# Fitting a nanobody to ribosomal protein eL31

The surface this nanobody covers is largely helical, with many lysines and arginines and a hydrophobic patch around a tryptophan. It belongs to eL31, a protein of the large ribosomal subunit.

Target sequence: MAPAKKGGEKKKGRSAINEVVTREYTINIHKRIHGVGFKKRAPRALKEIRKFAMKEMGTPDVRIDTRLNKAVWAKGIRNVPYRIRVRLSRKRNEDEDSPNKLYTLVTYVPVTTFKGLQTVNVDEN

Starting nanobody: QVQLVESGGGLVQPGGSLRLSCAASGFTFSRGHFSWVRQAPGEGFEWVSSINDFGSTADGDSAKGRFTTSRDDAKNTLYLQMSNLQPEDTGVYYCATVVFYSLDDDSDSWGQGTQVTVSS

A model of the two together, with the target as the first chain:
């Protein structure tokens, strides 16, 4: 067995996981809730958004801003948005009691159109 | 497996108050995101409110100013305090949760609902 593979428990090979980074993404909710009954669409959409953030940012600690909850739920359970623009911000966790050094905050980005939108870095620096 | 049991519904006069409870089991309650949803007779489901795992709430238009959503993580219980109830608030009230496990297939759960009837 070769324990030196990337993606294992190898430390310091992942300089990006130590960085504060912010990116905007468009998530295709419709594809992720296809075939889901109306009662479960909004919960499934939130679950899928969290899974997307965990995958893209590499943090198990994902926090969803309540404005995103409103965006998913407020038009009724039949009207979960087909697409949603989100901002994923990976931040240092200042809580020393937390088992995770980093977390990802998912926030809602209101847009008038999705045409031409791509994944972009949104850094202050 | 996730279980949600609503209680506290009943018949109440207009202007009255009720507190609904949602007892939860089968998951780590503190990681749950919860919503209250209602269905009036002959109508679709209407979102009432949500509360996230940090205690922050979001309210639907029908709940604003009259209903308060809270959670007691020590008792694994979600609450909906309803005041100034009107006949339009009649319906079946459900709690729903999204629970995030390391297994991606954990079901979202809705309770069986509790009936609220507001009538003279």
């Amino acid at each position: 067995m070769a324990p030196a593979k990337k993606g294992g428990e190898k430390k310091k090979g992942r300089s990006a996981i130590n960085e504060v980074v912010t990116r905007e993404y468009t998530i295709n909710i419709h594809k992720r809730i296809h075939g889901v009954g109306f009662k479960k669409r909004a919960p499934r959409a939130l679950k899928e958004i969290r899974k997307f953030a965990m995958k893209e940012m590499g943090t198990p600690d994902v926090r969803i801003d309540t404005r995103l909850n409103k965006a998913v739920w407020a038009k009724g359970i039949r009207n979960v948005p087909y697409r949603i623009r989100v901002r994923l911000s990976r931040k240092r966790n200042e809580d020393e009691d937390s088992p995770n050094k980093l977390y990802t905050l998912v926030t809602y980005v209101p847009v008038t159109t999705f045409k031409g939108l791509q994944t972009v870095n949104v850094d202050e620096n | 497996q996730v279980q949600l049991v609503e209680s506290g519904g009943g018949l109440v006069q207009p202007g009255g108050s009720l507190r609904l409870s949602c007892a939860a089991s089968g998951f780590t309650f503190s990681r749950g995101h919860f919503s209250w949803v209602r269905q009036a007779p002959g109508e679709g489901f209407e979102w009432v409110s949500s509360i996230n795992d940090f205690g922050s709430t979001a309210d639907g238009d029908s709940a604003k100013g009259r209903f308060t959503t809270s959670r007691d993580d020590a008792k694994n219980t979600l609450y909906l305090q309803m005041s100034n109830l009107q006949p339009e608030d009649t319906g079946v009230y459900y709690c729903a949760t999204v629970v995030f496990y390391s297994l991606d297939d954990d079901s979202d759960s809705w309770g069986q609902g509790t009936q609220v009837t507001v009538s003279s």

Numbering runs sequentially along each chain rather than by an antibody scheme. All structures and binding effects here are computed, not measured.

At the start, the binder's Ser35, Val37 and Trp47 gather around target Trp73, while its Phe45 and Trp110 lie against target Lys39. Of its binding loops, CDR2 meets target Arg63 and Thr66, and CDR3 covers target Pro43, Lys47 and Arg50. Each step makes one mutation in the incumbent, the best design so far.

## Val98→Ile

Is there any binding benefit from Val98→Ile?

None; it is a predicted liability, and valine stays. In CDR3, Val98 rests against target Pro43 and Lys47. Isoleucine is just one carbon larger, but the variant cannot be placed reliably on the target, so there are no new contacts to explain the result.

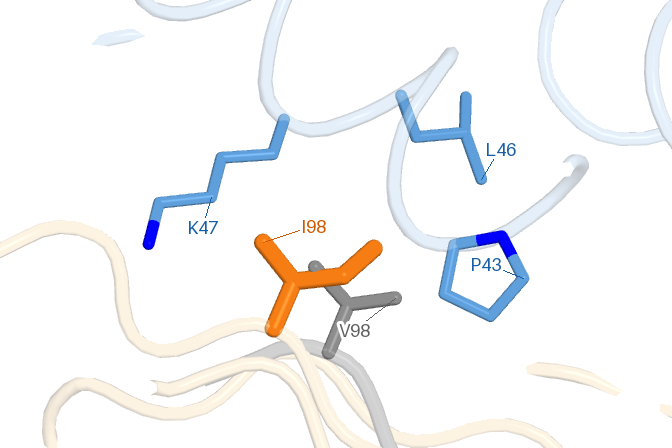
Val98→Ile, with the old side chain in gray, the new one in orange and target Pro43, Leu46 and Lys47 in blue. Only one of the repeated predictions is pictured each time, with dashes for its possible hydrogen bonds; the description keeps to bonds found in a majority of the models.

## Asn52→Leu

Is the Asn52→Leu variant affinity-enhancing, affinity-reducing or neutral?

Affinity-enhancing, by prediction, and it becomes the incumbent. Asn52 in CDR2 touches target Thr66, whereas leucine reaches both Thr66 and Asn69. Hydrogen bonds also form from binder Ser50 to target Asn69 and from the backbone of binder Ser102 to target Lys47. The nonpolar side chain may fit this spot more snugly and help the other residues settle.

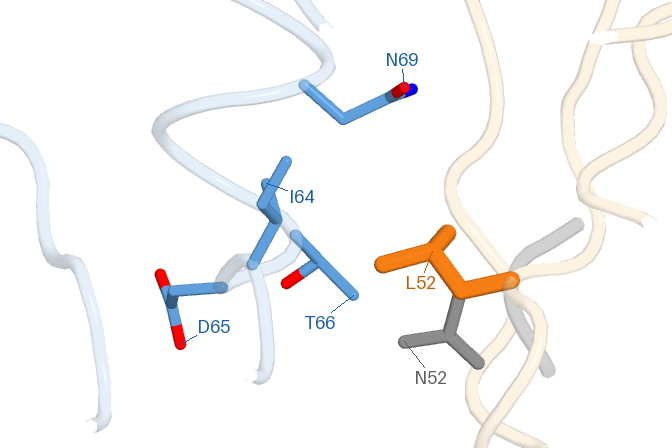
Asn52→Leu beside target Ile64, Asp65, Thr66 and Asn69.

## His33→Ala

Could you tell me whether His33→Ala improves affinity?

No, predicted affinity drops, so histidine is kept. His33 in CDR1 hydrogen-bonds to target Asn69, while alanine makes no lasting contact. Binder Val98, Ser102 and Ser107 also lose contacts with target Lys47, although the backbone of binder Phe100 gains a hydrogen bond to target Arg50. Removing the ring probably leaves a space that a methyl group cannot fill.

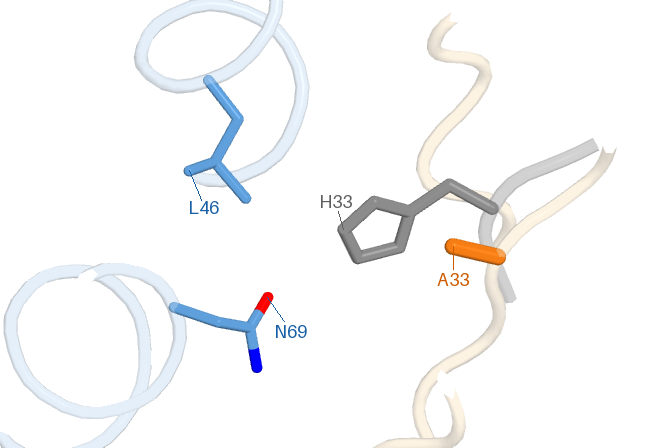
His33→Ala with target Leu46 and Asn69.

## Asp108→Glu

Does Asp108→Glu bring stronger binding than the incumbent's?

Yes, stronger binding is predicted, and the mutation is carried forward. Asp108 in CDR3 touches target Pro43 and forms a salt bridge with target Lys47. Glutamate lies along target Lys40, Pro43 and Arg44, pairing its charge with Arg44 instead. The extra methylene seems to give the acid a better reach along this basic helix.

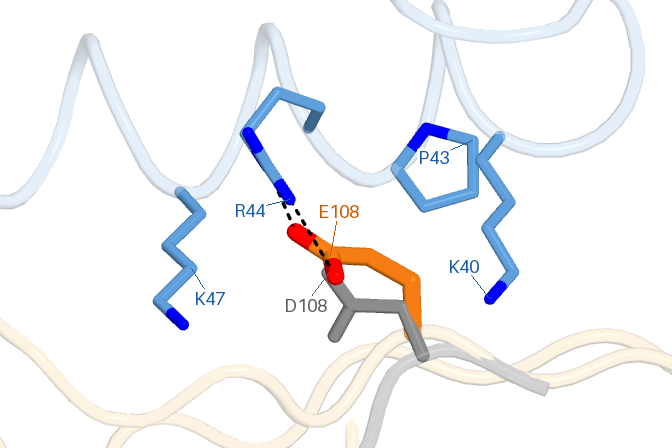
Asp108→Glu among target Lys40, Pro43, Arg44 and Lys47.

## His33→Phe

Does His33→Phe offer any binding benefit?

No benefit and no harm are predicted, and the incumbent stands. Histidine now touches target Leu46 as well as hydrogen-bonding to Asn69. Phenylalanine trades both for contact with target Ile64, and binder Phe45 picks up target Phe38. Set beside the alanine result, this suggests that a space-filling ring matters more than that particular hydrogen bond.

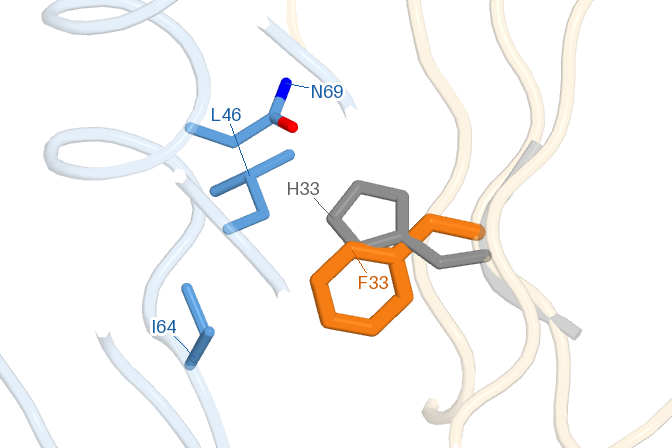
His33→Phe with target Leu46, Ile64 and Asn69.

## Val98→Ile on the updated incumbent

With Asn52→Leu + Asp108→Glu in place, is Val98→Ile affinity-enhancing, affinity-reducing or neutral?

It is computed to be affinity-reducing, and valine remains. Isoleucine keeps valine's contacts with target Pro43 and Lys47 and adds Leu46, but the salt bridge from binder Asp61 to target Lys70 disappears. The added bulk may shift how the binder sits against the helix. Touching more residues need not mean fitting better.

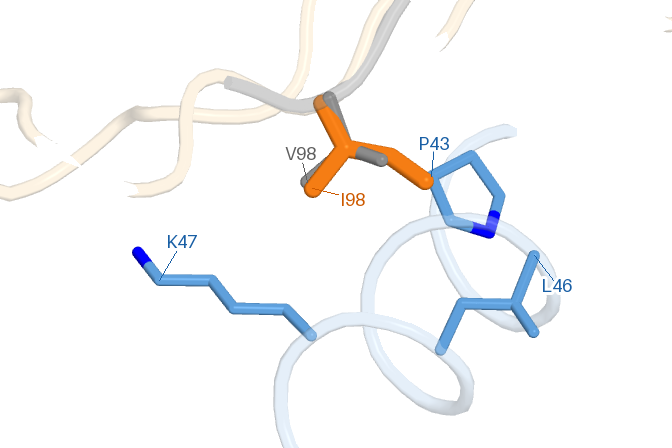
Val98→Ile against target Pro43, Leu46 and Lys47.

## Ser107→Gly

Can you say whether Ser107→Gly improves affinity?

No, modelled affinity is steady, and serine is retained. Both serine and glycine only graze target Lys47 from this CDR3 position, so the side chain probably contributes little. The bridge from binder Asp61 to target Lys70 is lost here too, which suggests that its loss alone does not explain the previous step.

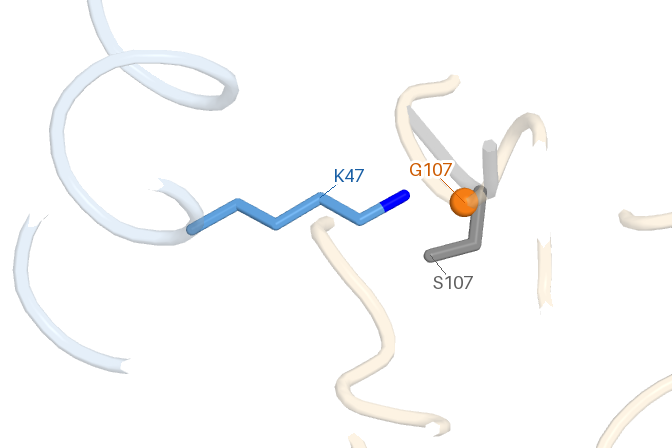
Ser107→Gly near target Lys47.

## Ser107→Phe

Does Ser107→Phe make binding stronger than the incumbent's?

No, binding is predicted to weaken, and the mutation is dropped. Where serine brushes target Lys47, phenylalanine finds no stable partner. Binder Asp106 and Glu108 gain contacts with that lysine, but Glu108 stops packing against target Arg44, and binder Ser35 loses its hydrogen bond to target Trp73. The large ring appears to disturb the interface without adding a contact of its own.

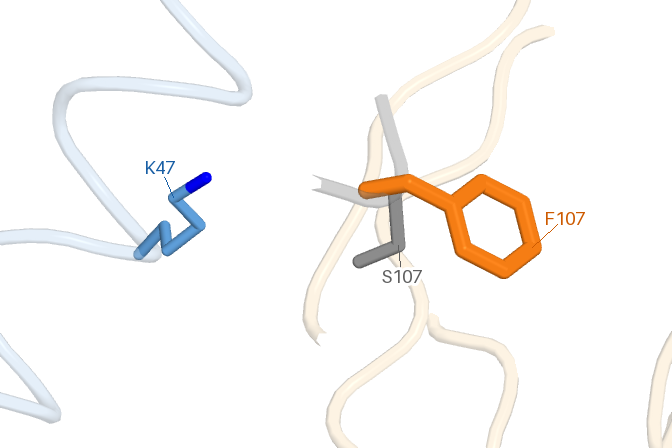
Ser107→Phe near target Lys47.

## Leu103→Thr

Is anything gained in binding from Leu103→Thr?

Nothing is gained or lost in the prediction, so leucine stays. Leu103 in CDR3 leans on target Lys51, whereas threonine only skims target Lys47. Binder Phe45 gains target Phe38, and binder Asp61 loses its bridge to target Lys70. The leucine's contact seems dispensable.

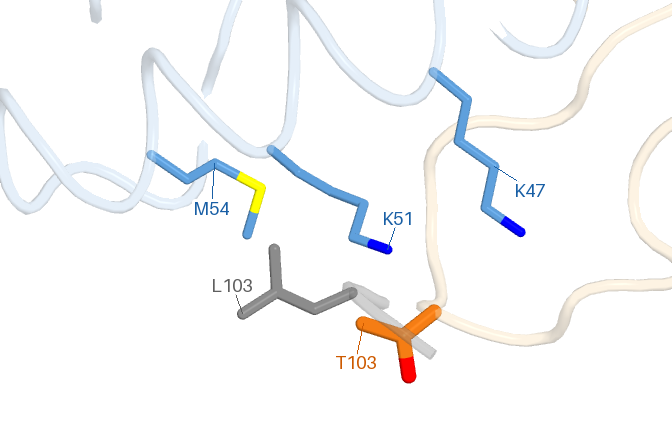
Leu103→Thr with target Lys47, Lys51 and Met54.

## Phe54→Tyr

How would you classify Phe54→Tyr: affinity-enhancing, affinity-reducing or neutral?

Affinity-enhancing, as modelled, and it becomes the incumbent. Either ring at this CDR2 position lies against target Arg63, on a strand. Tyrosine's hydroxyl may suit the polar surroundings of an arginine, but no new contact appears, so the contacts leave the gain unexplained.

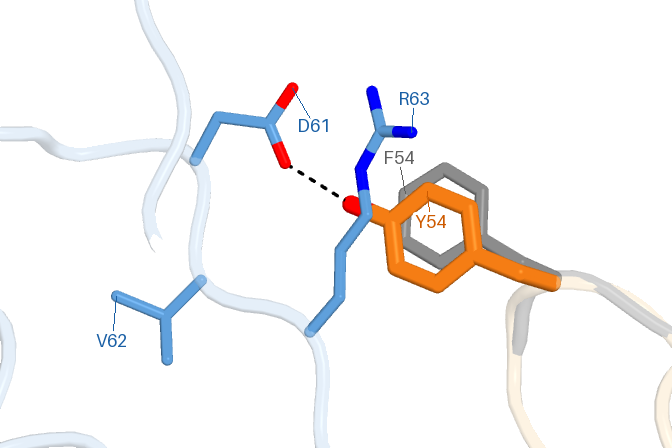
Phe54→Tyr beside target Asp61, Val62 and Arg63.

## Glu108→Lys

Would you tell me whether Glu108→Lys improves affinity?

No, predicted affinity drops sharply, and glutamate stays. Lysine gives up the packing against target Lys40, Pro43 and Arg44, along with the salt bridge to Arg44, and holds no steady contact. Binder Ser107 also loses its hydrogen bond to target Lys47. New contacts from binder Val98 to target Leu46 and binder Asp106 to target Lys40 do not compensate. The likely cause is a positive charge facing an already positive helix.

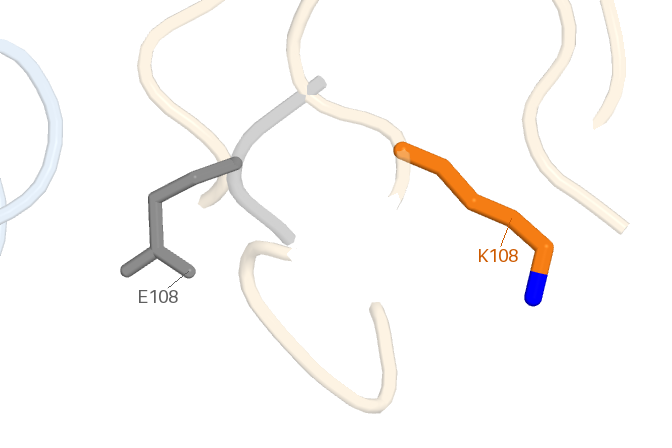
Glu108→Lys, with the old binder laid onto the new pose and no target residue close enough to draw.

## Asp53→Glu

Does Asp53→Glu lead to stronger binding than the incumbent's?

No, computed binding weakens, and aspartate is kept. Both acids form a salt bridge from CDR2 to target Arg50, so the contacts do not account for the difference. Perhaps aspartate already spans the distance, and a longer chain only adds flexibility that must be given up on binding.

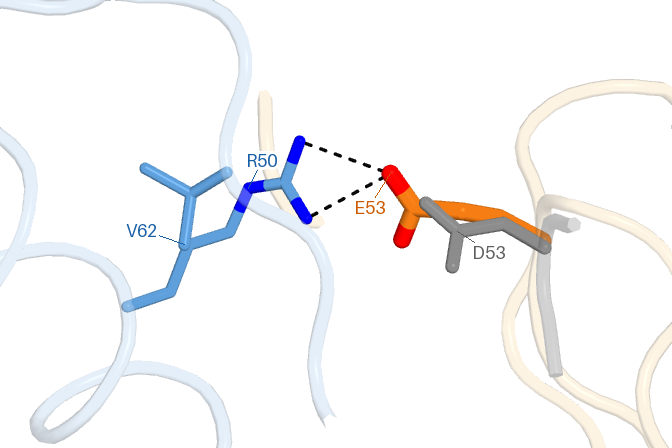
Asp53→Glu with target Arg50 and Val62.

## Ser102→Pro

Is there a binding benefit from Ser102→Pro?

Neither benefit nor harm is expected, and the incumbent is unchanged. The backbone of Ser102 in CDR3 hydrogen-bonds to target Lys47, while proline has no consistent contact. Binder Glu108 gains a salt bridge to that lysine, which may offset the loss.

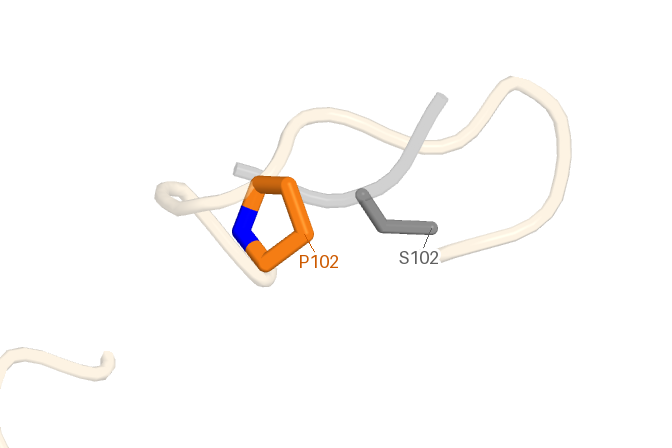
Ser102→Pro, with no target residue near enough to draw.

## Asp104→Gly

Does Asp104→Gly count as affinity-enhancing, affinity-reducing or neutral?

Affinity-reducing, according to the prediction, so aspartate remains. Its backbone hydrogen bond to target Lys47 vanishes, as does the bond from binder Ser107 to the same lysine, and glycine makes no lasting contact. Because the bond at 104 comes from the backbone, the effect is probably indirect: glycine may loosen this stretch of CDR3.

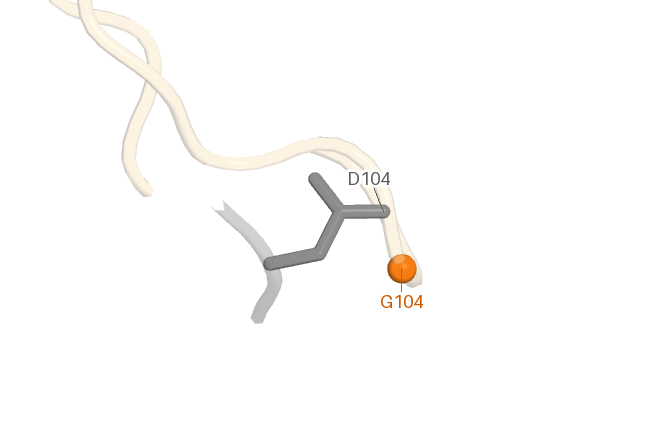
Asp104→Gly, with the old binder laid onto the new pose and no target residue within drawing range.

## Ser102→Gln

May I ask whether Ser102→Gln improves affinity?

No, predicted affinity holds level, and serine stays. The backbone hydrogen bond to target Lys47 gives way to a glancing touch, while binder Leu103 gains contact with target Lys51. With proline also tolerated, position 102 seems to have no strict need for serine.

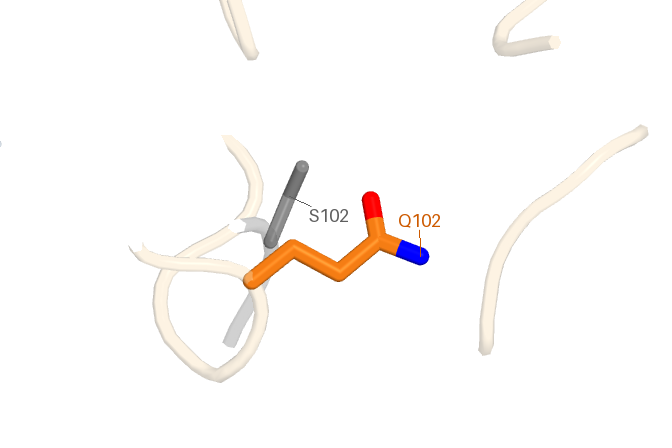
Ser102→Gln, with no target residue close enough to show.

## Glu108→Asp

Does Glu108→Asp bring about stronger binding than the incumbent's?

No, modelled binding weakens, and glutamate is retained. Aspartate still touches target Pro43, but lets go of Lys40 and Arg44 and pairs with target Lys47 instead. This mirrors the earlier Asp108→Glu step and supports the inference that reach matters here as well as charge.

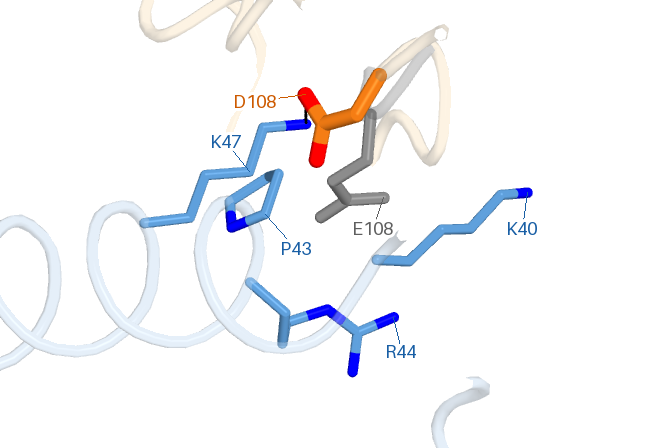
Glu108→Asp among target Lys40, Pro43, Arg44 and Lys47.

## Asn52→Leu + Phe54→Tyr + Asp108→Glu

Which design comes out best overall?

The one carrying Asn52→Leu + Phe54→Tyr + Asp108→Glu. It is predicted to bind far better than the starting nanobody, though confidence in its modelled interface is moderate.

Final sequence: QVQLVESGGGLVQPGGSLRLSCAASGFTFSRGHFSWVRQAPGEGFEWVSSILDYGSTADGDSAKGRFTTSRDDAKNTLYLQMSNLQPEDTGVYYCATVVFYSLDDDSESWGQGTQVTVSS

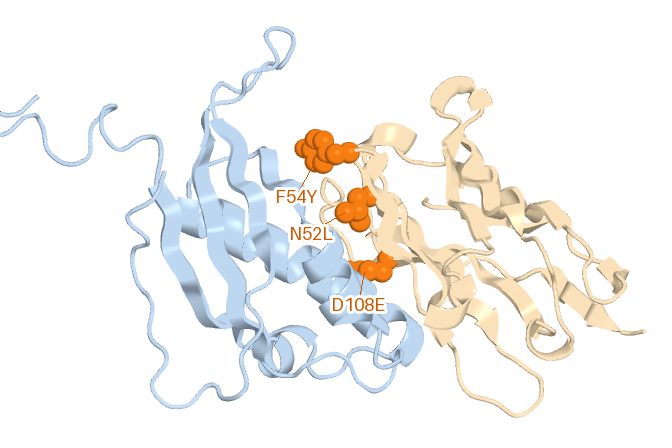
The whole final complex, with the target in pale blue, the binder in pale orange and the side chains from Asn52→Leu + Phe54→Tyr + Asp108→Glu as orange spheres.

What does this target want from a binder?

The predictions favor acids of suitable length facing its basic helix: glutamate at binder position 108 for target Arg44, and aspartate at 53 for target Arg50. Binder Asp105 also pairs with Arg44. In CDR2 they favor leucine at 52 against target Thr66 and Asn69, and tyrosine at 54 against target Arg63. Binder position 33 appears to need a ring, either histidine or phenylalanine, and 98 a compact valine against target Pro43 and Lys47.

The modelled interface also rests on binder Ser35, Val37 and Trp47 around target Trp73, binder Phe45 and Trp110 against target Lys39 and Ile77, and binder Phe100 against target Arg50 and Met54. These mostly hydrophobic positions are not varied, so their preferences remain untested. Binder positions 102 and 103 accept the mutations tried without gaining from them.

Above all, the predictions argue against a positive charge at binder position 108. They also disfavor shortening that acid, lengthening the one at 53, adding bulk at 98 or 107, trimming 33 to alanine and placing glycine at 104.